A binder for the YjcQ protein from Clostridium has to cover a chemically mixed site. Tyrosines and aliphatic side chains lie among charged groups and exposed backbone, so the problem is to bury greasy surface without leaving polar atoms short of partners.

The target sequence: MNKNFKEIMIKVLKDIGEGKEPKYNRYSVSEGYFSSILDYIRNKDFARGMSVIRSSKTSSERVSGYMNPYLTRSGVTYLNKNI

The starting design, a 94-residue minibinder: DLAELRRLKDEVVADPNISRRGLMRIARRMIRILGRMVRATPSSPKWDKLFLIMARRMVQDILRILRSLRPTPRGIRRRRRLARFIIEIVDDVT

A model of the two together, with the target as the first chain:
């Protein structure tokens, strides 16, 4: 994972941990780059309920995304170690 | 408090056909337990306490969704997904 990717991922995790919905334009990245950050977060299980599900924009996926994203314990541990 | 959360999880695991009202009862109890855990957790480091605050918020959202669920095939699928989500939250917290 490169340094820029990690820096942006940490910003995304902080926003999730503070209850803010992460949106790609907040981080000055493309939707595709943001989607890869969310995929990494999901694969590492740092957070769940992420807006990638919501960003596919079907009504069934929007219904499944009623809940805001949240950090897992792994995500909390990562933030404690890397901030 | 951890033992009570685990007991509530076990109740959900043991009953795959748990009713909407049954799941709401469990969610309300979880909200109370998580509230106690938040109050008992130091504010530093901040992410440990925020983790519990957010876990409680997620259960509050689950309860809100459960209140509006209809007994349709789609509503039943959502109830089952919410039950799995409760299990995941307890596993993350405990």
């Amino acid at each position: 994972m490169n340094k820029n990717f990690k820096e942006i991922m940490i910003k995304v995790l902080k926003d999730i941990g503070e209850g803010k919905e992460p949106k790609y334009n907040r981080y000055s990245v493309s939707e595709g780059y943001f989607s890869s950050i969310l995929d990494y977060i999901r694969n590492k299980d740092f957070a769940r309920g992420m807006s990638v599900i919501r960003s596919s924009k079907t009504s069934s996926e929007r219904v499944s995304g009623y809940m805001n994203p949240y950090l897992t314990r792994s995500g909390v541990t990562y933030l404690n170690k890397n901030i | 408090d951890l033992a009570e959360l685990r007991r509530l999880k076990d109740e959900v695991v043991a009953d795959p056909n748990i009713s909407r009202r049954g799941l709401m009862r469990i969610a309300r109890r979880m909200i109370r337990i998580l509230g106690r855990m938040v109050r008992a957790t130091p504010s530093s480091p901040k992410w440990d306490k925020l983790f519990l605050i957010m876990a409680r918020r997620m259960v509050q959202d689950i309860l809100r969704i459960l209140r509006s669920l209809r007994p349709t095939p789609r509503g039943i699928r959502r109830r089952r997904r919410l039950a799995r989500f409760i299990i995941e939250i307890v596993d993350d917290v405990t």

All structures here are models, and whether binding rises or falls is a computed prediction that no measurement has confirmed.

The binder starts with helix 3 across the site. Its W47 nestles among target K14, G17, E18, L79, N80 and I83, and its F51 lies against target L71, T72, R73 and V76. Helix 4 adds acidic side chains that pair with target R48. Each step mutates the working design, the best so far. Residues belong to the binder unless marked as the target's.

## Step 1: Along helix 3

What happens when M54V, M58Q and I65E are made together? Computed binding goes down. The original side chains rest on target G19, on target M67 and Y70, and on target Y66, respectively, whereas the variant has no reliable docked position. Shortening one hydrophobic residue and making two polar may sacrifice too much packing, but their effects cannot be separated.

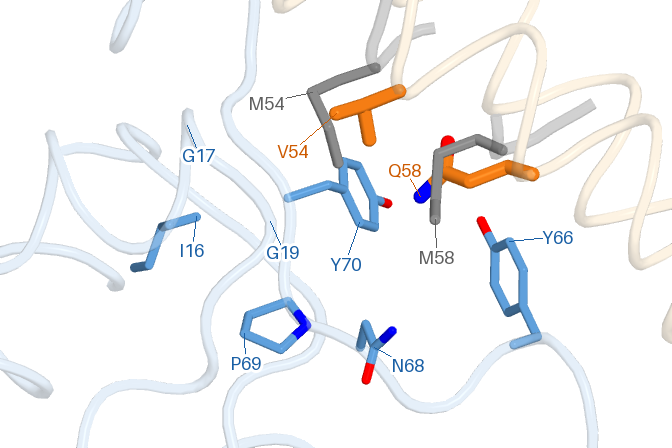
M58Q and M54V near target G19, Y66 and Y70, with old side chains gray, new ones orange and target residues blue. Throughout, dashed lines are the polar contacts of just the one model drawn; the discussion ignores those that don't recur across predictions.

## Step 2: Position 55

Is there room for A55R in helix 3? This mutation is predicted to strengthen binding and enters the working design. Alanine has no steady contact, while arginine lies against target Y70 and hydrogen-bonds to the backbone of target L71. Its length and polar tip probably let it serve both partners.

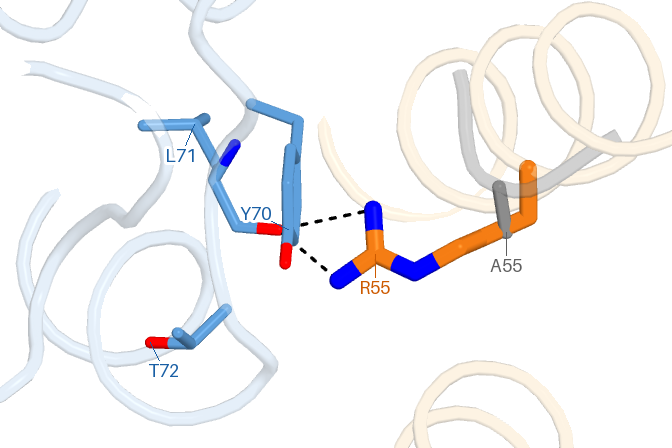
A55R beside target Y70, L71 and T72.

## Step 3: Two smaller side chains

How does M54V fare with R81A in helix 4? The variant is a far poorer predicted binder, and its pose shifts. M54 packs against target G19, but valine only grazes target G17 and Y70; A81 brushes target M67, where arginine had no steady partner. Methionine's reach may matter, though either mutation could be responsible.

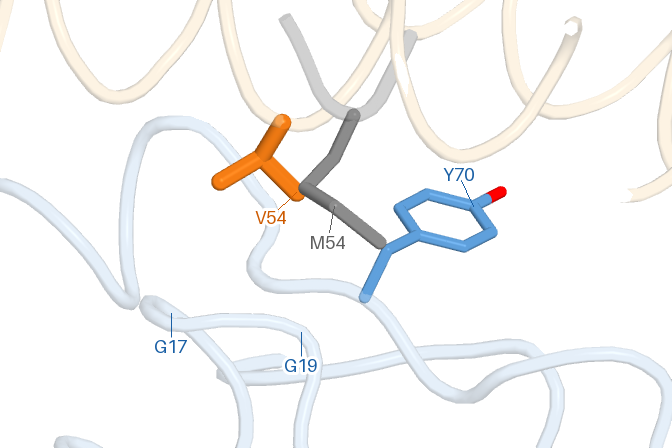
M54V near target G17, G19 and Y70.

## Step 4: Two aspartates and a methionine

What comes of combining D48R, M58I and D92L? The design ranks far worse, with no dependable pose. Beforehand, D48 hydrogen-bonds to target N80, M58 covers target Y70, and D92 forms a salt bridge with target R48. Losing two acids and adding a positive charge plausibly suits this arginine-bearing surface badly.

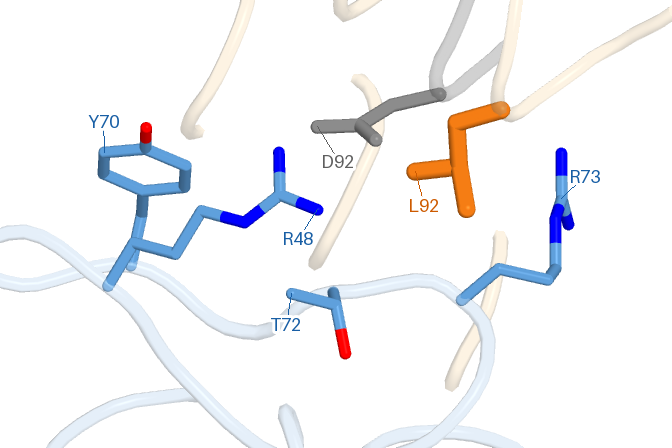
D92L overlaid on the earlier pose, near target R48, Y70 and R73.

## Step 5: Position 87

Can helix 4 take I87E? It underperforms badly in silico. I87 has no steady target contact, so the interface does not explain why docking becomes uncertain. Perhaps the charge disturbs the binder's own hydrophobic packing.

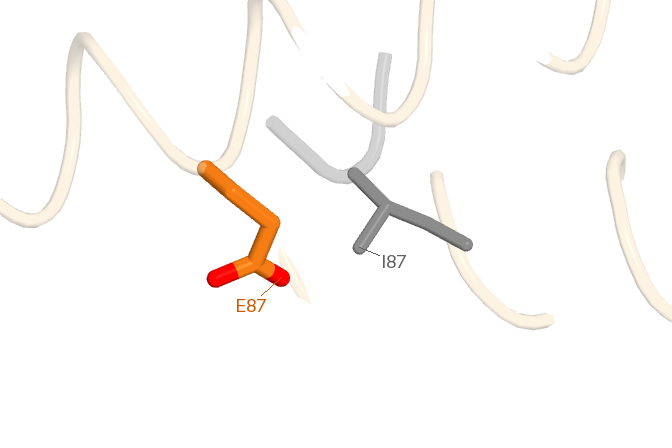
I87E overlaid on the earlier pose, with no target residue close enough to draw.

## Step 6: Acid to amide

How much does D48N change in helix 3? It is predicted to weaken binding greatly. Aspartate hydrogen-bonds to target N80, and with asparagine no convincing complex emerges. The two side chains have nearly the same shape, which suggests that the negative charge, or the carboxylate's pair of acceptor oxygens, is what counts.

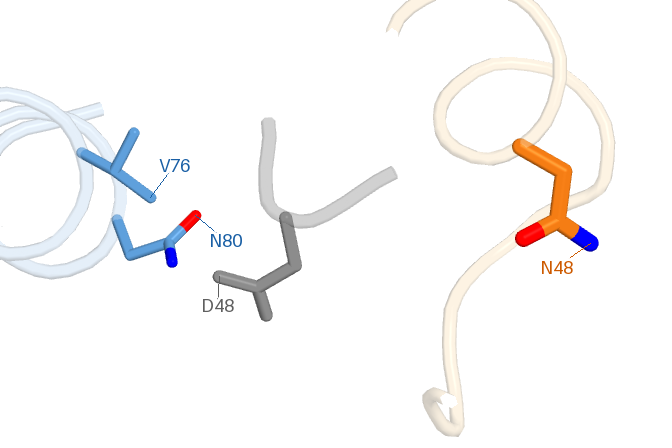
D48N overlaid on the earlier pose, beside target V76 and N80.

## Step 7: Three polar replacements

What do P45E, M58N and F85N do together? Computed binding stays about level, and the working design stands. The loop's P45 contact with target N80 disappears, N58 only skims the target Y70 that methionine covered, and position 85 has no steady partner either way. These positions appear tolerant here, unless opposing effects cancel.

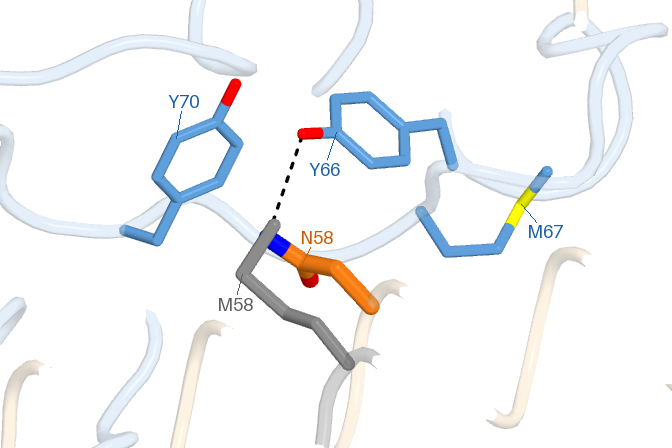
M58N near target Y66, M67 and Y70.

## Step 8: Aliphatic replacements

How does the design respond to D48M, F51L and D92L? It ranks far worse and cannot be placed with confidence. The mutations remove the acids that engage target N80 and R48, along with the ring lying on target T72, R73 and V76. Given step 6, losing D48 might be enough by itself.

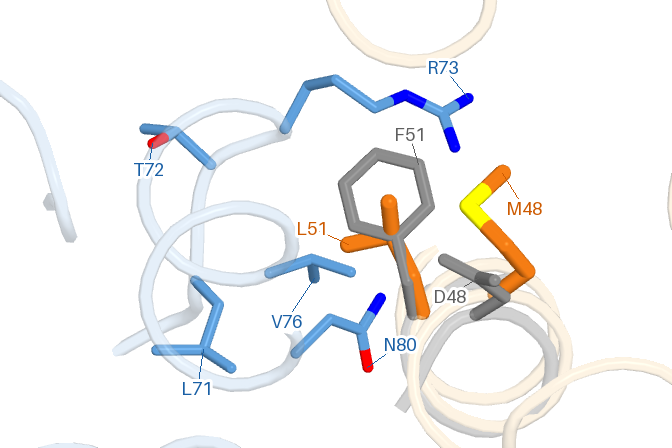
F51L and D48M overlaid on the earlier pose, near target R73, V76 and N80.

## Step 9: Positions 51 and 81

What follows from F51Q with R81A? Computed binding goes down. Phenylalanine spans target T72, R73 and V76, while glutamine keeps only the last of these. Position 81 has no steady contact before or after, making the lost ring the likelier cause, though it is not isolated.

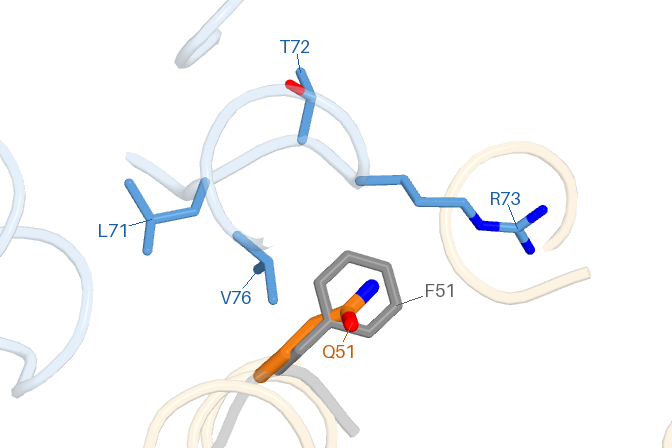
F51Q beside target L71, T72, R73 and V76.

## Step 10: One helical turn apart

And if F51Q is paired with M54V? The result is a much poorer predicted binder with no trustworthy pose. The ring on target T72, R73 and V76 goes, as does the methionine on target G19. Trimming neighbouring side chains probably leaves this face of helix 3 too little to pack with.

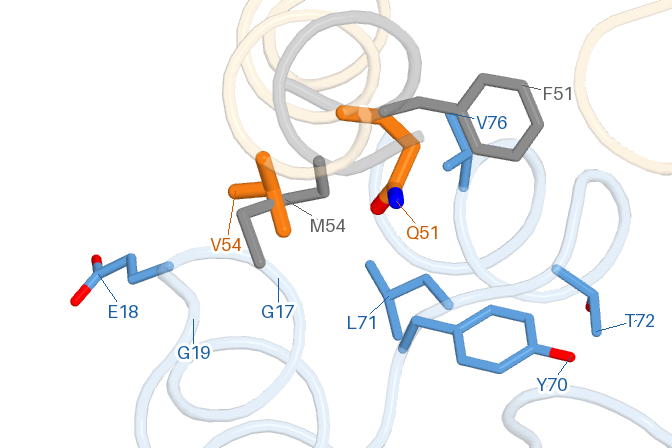
F51Q and M54V near target G19, L71, T72 and V76.

## Step 11: Position 78

What does R78V do in helix 4? Computed binding falls sharply and the docking becomes unreliable. R78 has no steady target partner, so contacts offer no explanation. Valine's branching is unfavourable in helices, which is one possible cause.

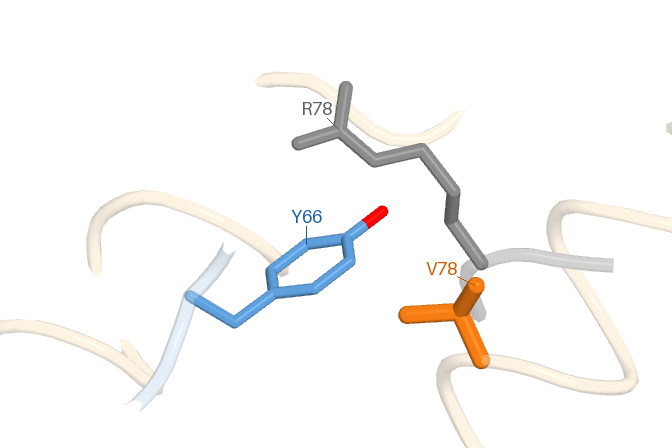
R78V overlaid on the earlier pose, near target Y66.

## Step 12: Moving a ring

Can the phenylalanine move one place, through L50F and F51M? The variant underperforms by a wide margin in silico, without a settled pose. L50 only brushes target G17 and E18, whereas F51 sits on target T72, R73 and V76. A ring at 50 would point elsewhere around the helix and seems unlikely to substitute.

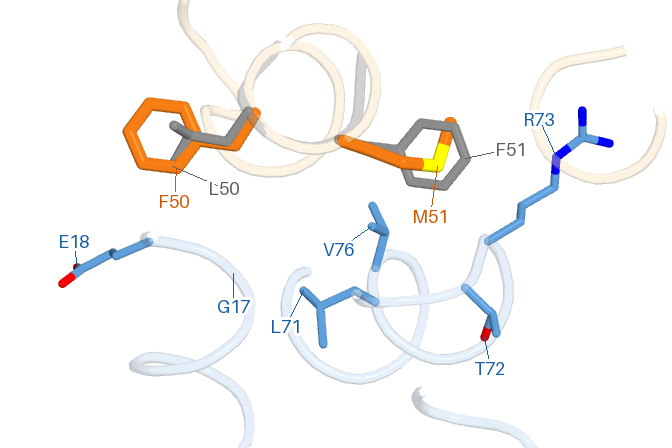
F51M and L50F near target G17, E18, R73 and V76.

## Step 13: Position 88

What is the effect of E88M in helix 4? It ranks about the same and is not kept. Glutamate has no steady contact in the current model, while methionine reaches target Y70. An added hydrophobic contact need not improve predicted binding.

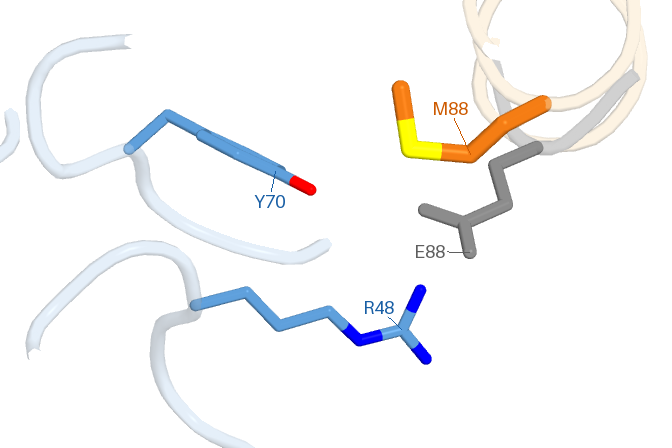
E88M beside target R48 and Y70.

## Step 14: A loop and two rings

How do P45N, R55Y and I65F fare as a set? They are predicted to strengthen binding, and all three join the working design. Y55 reproduces arginine's packing on target Y70 and its hydrogen bond to the backbone of target L71. N45 gives up proline's contact with target N80, and position 65 has no steady partner either way. The contacts do not reveal the source of the gain.

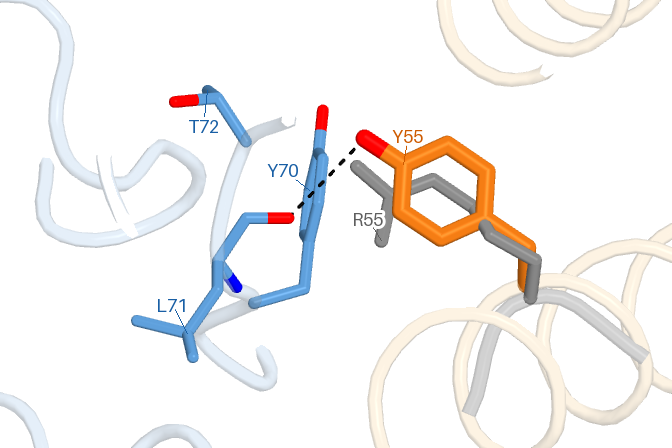
R55Y beside target Y70, L71 and T72.

## Step 15: Positions 55 and 58

What happens when Y55R restores arginine alongside M58Q? Computed binding goes up greatly, and both mutations are carried forward. Both positions still pack on target Y70, although R55 lacks the backbone hydrogen bond and sits near the like charge of target R48.

Elsewhere, D48 gains a salt bridge with target R73, F51 reaches target L71, and F85 meets target Y70, while D92 loses its bridge to target R48. Better seating of the whole interface may explain the gain, which neither mutation can claim alone. M58Q also appeared in step 1, so its companions seem to matter.

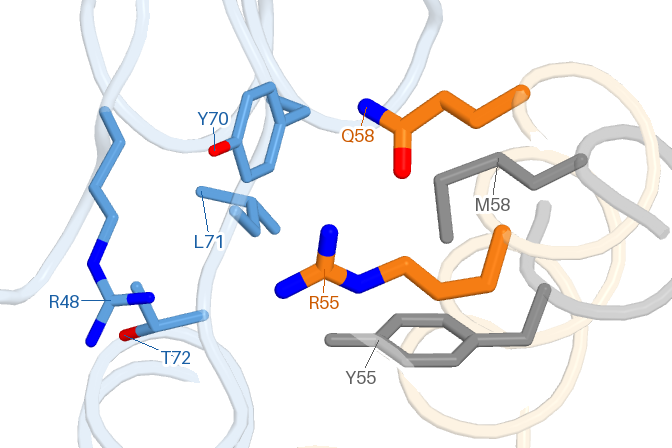
Y55R and M58Q near target R48, Y70 and L71.

## Step 16: An amide and a hydroxyl

What do D48Q and F85Y bring? They are predicted to weaken binding. Q48 merely grazes target V76, replacing aspartate's bonds to target R73 and N80. Y85 loses phenylalanine's packing on target M67 and Y70, and E88 loses a hydrogen bond to target Y70. The missing acid fits step 6, though the tyrosine may contribute.

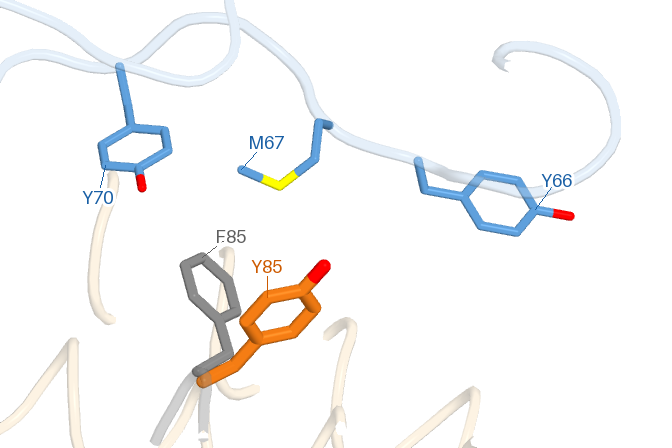
F85Y near target Y66, M67 and Y70.

## Step 17: Three arginines

How does the design fare with R55A, R74Y and R81K? It ranks much worse. A55 no longer reaches target Y70, position 74 has no steady contact either way, and K81 newly brushes target Y66. M54 regains target G19, but E88 loses its salt bridge to target R48 and its hydrogen bond to target Y70. Step 2 makes the alanine the leading suspect.

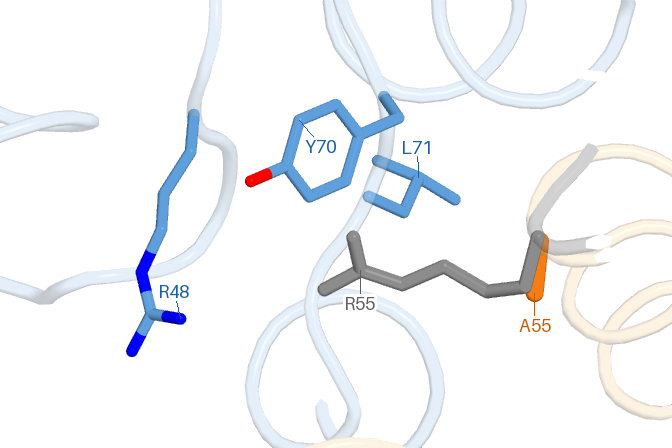
R55A near target R48, Y70 and L71.

## Step 18: Three hydrophobic replacements

What about D61F and I62M in helix 3, with R74Y in helix 4? Computed binding is essentially unchanged, so the working design stays. None of these positions holds a steady target contact before or after. This tolerance suggests that R74Y was not the main problem in step 17.

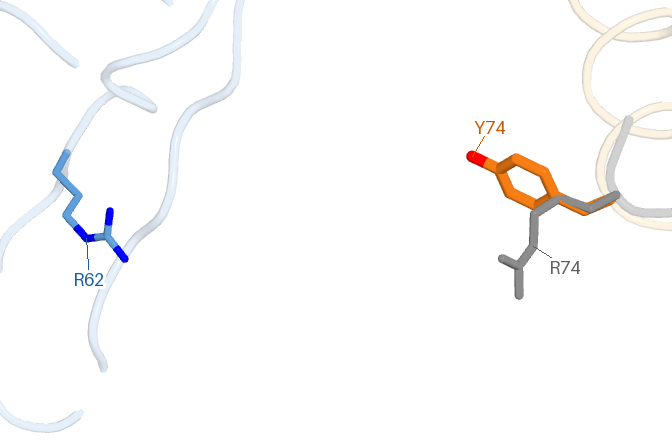
R74Y near target R62.

## Step 19: Positions 48 and 51

What results from D48L with F51Q? The variant is a far poorer predicted binder, lacking a credible pose. Leucine cannot reproduce aspartate's bonds to target R73 and N80, and glutamine replaces the ring spread over target L71, T72, R73 and V76. Both losses echo earlier steps.

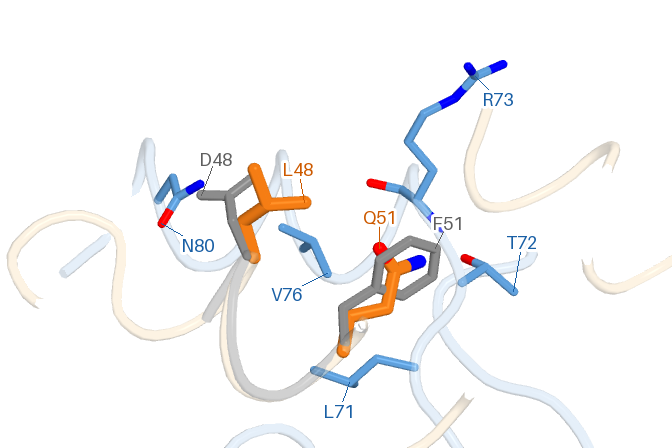
F51Q and D48L overlaid on the earlier pose, near target R73, V76 and N80.

## What this target wants

The best design comes from step 15 and carries P45N, A55R, M58Q and I65F. It ranks far better than the start, with a confidently modelled interface.

Its sequence: DLAELRRLKDEVVADPNISRRGLMRIARRMIRILGRMVRATPSSNKWDKLFLIMRRRQVQDILRFLRSLRPTPRGIRRRRRLARFIIEIVDDVT

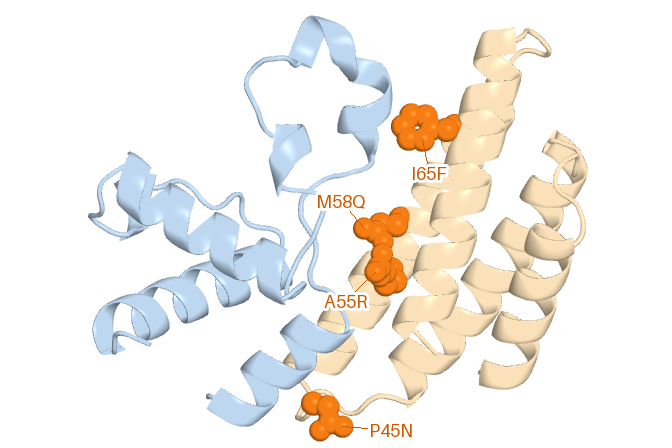
The whole final complex, with the target pale blue, the binder pale orange and side chains that differ from the start as orange spheres.

The predictions favor an aspartate at 48 to engage target R73 and N80, a phenylalanine at 51 over target L71 through V76, and a long side chain at 55, such as arginine, on target Y70. Every variant that replaces D48 or F51 ranks worse, although only D48 is tested alone. Position 58 can meet target Y70 with a polar glutamine.

Around this centre, W47 packs between the target's helices and K46 pairs with target E18; neither is varied. Helix 4 supplies F85 against target M67 and Y70, E88 against target R48 and Y70, and D92 and V93 bonded to the backbone of target R73. Positions 85 and 88 tolerate some replacements in an earlier design, so their contacts are less clearly essential.

The predictions argue against neutralizing D48, removing the ring at 51 or shrinking 55 to alanine, and more tentatively against valine at 54 or leucine at 92. They also disfavor I87E and R78V, a reminder that a residue can matter without steadily touching the target.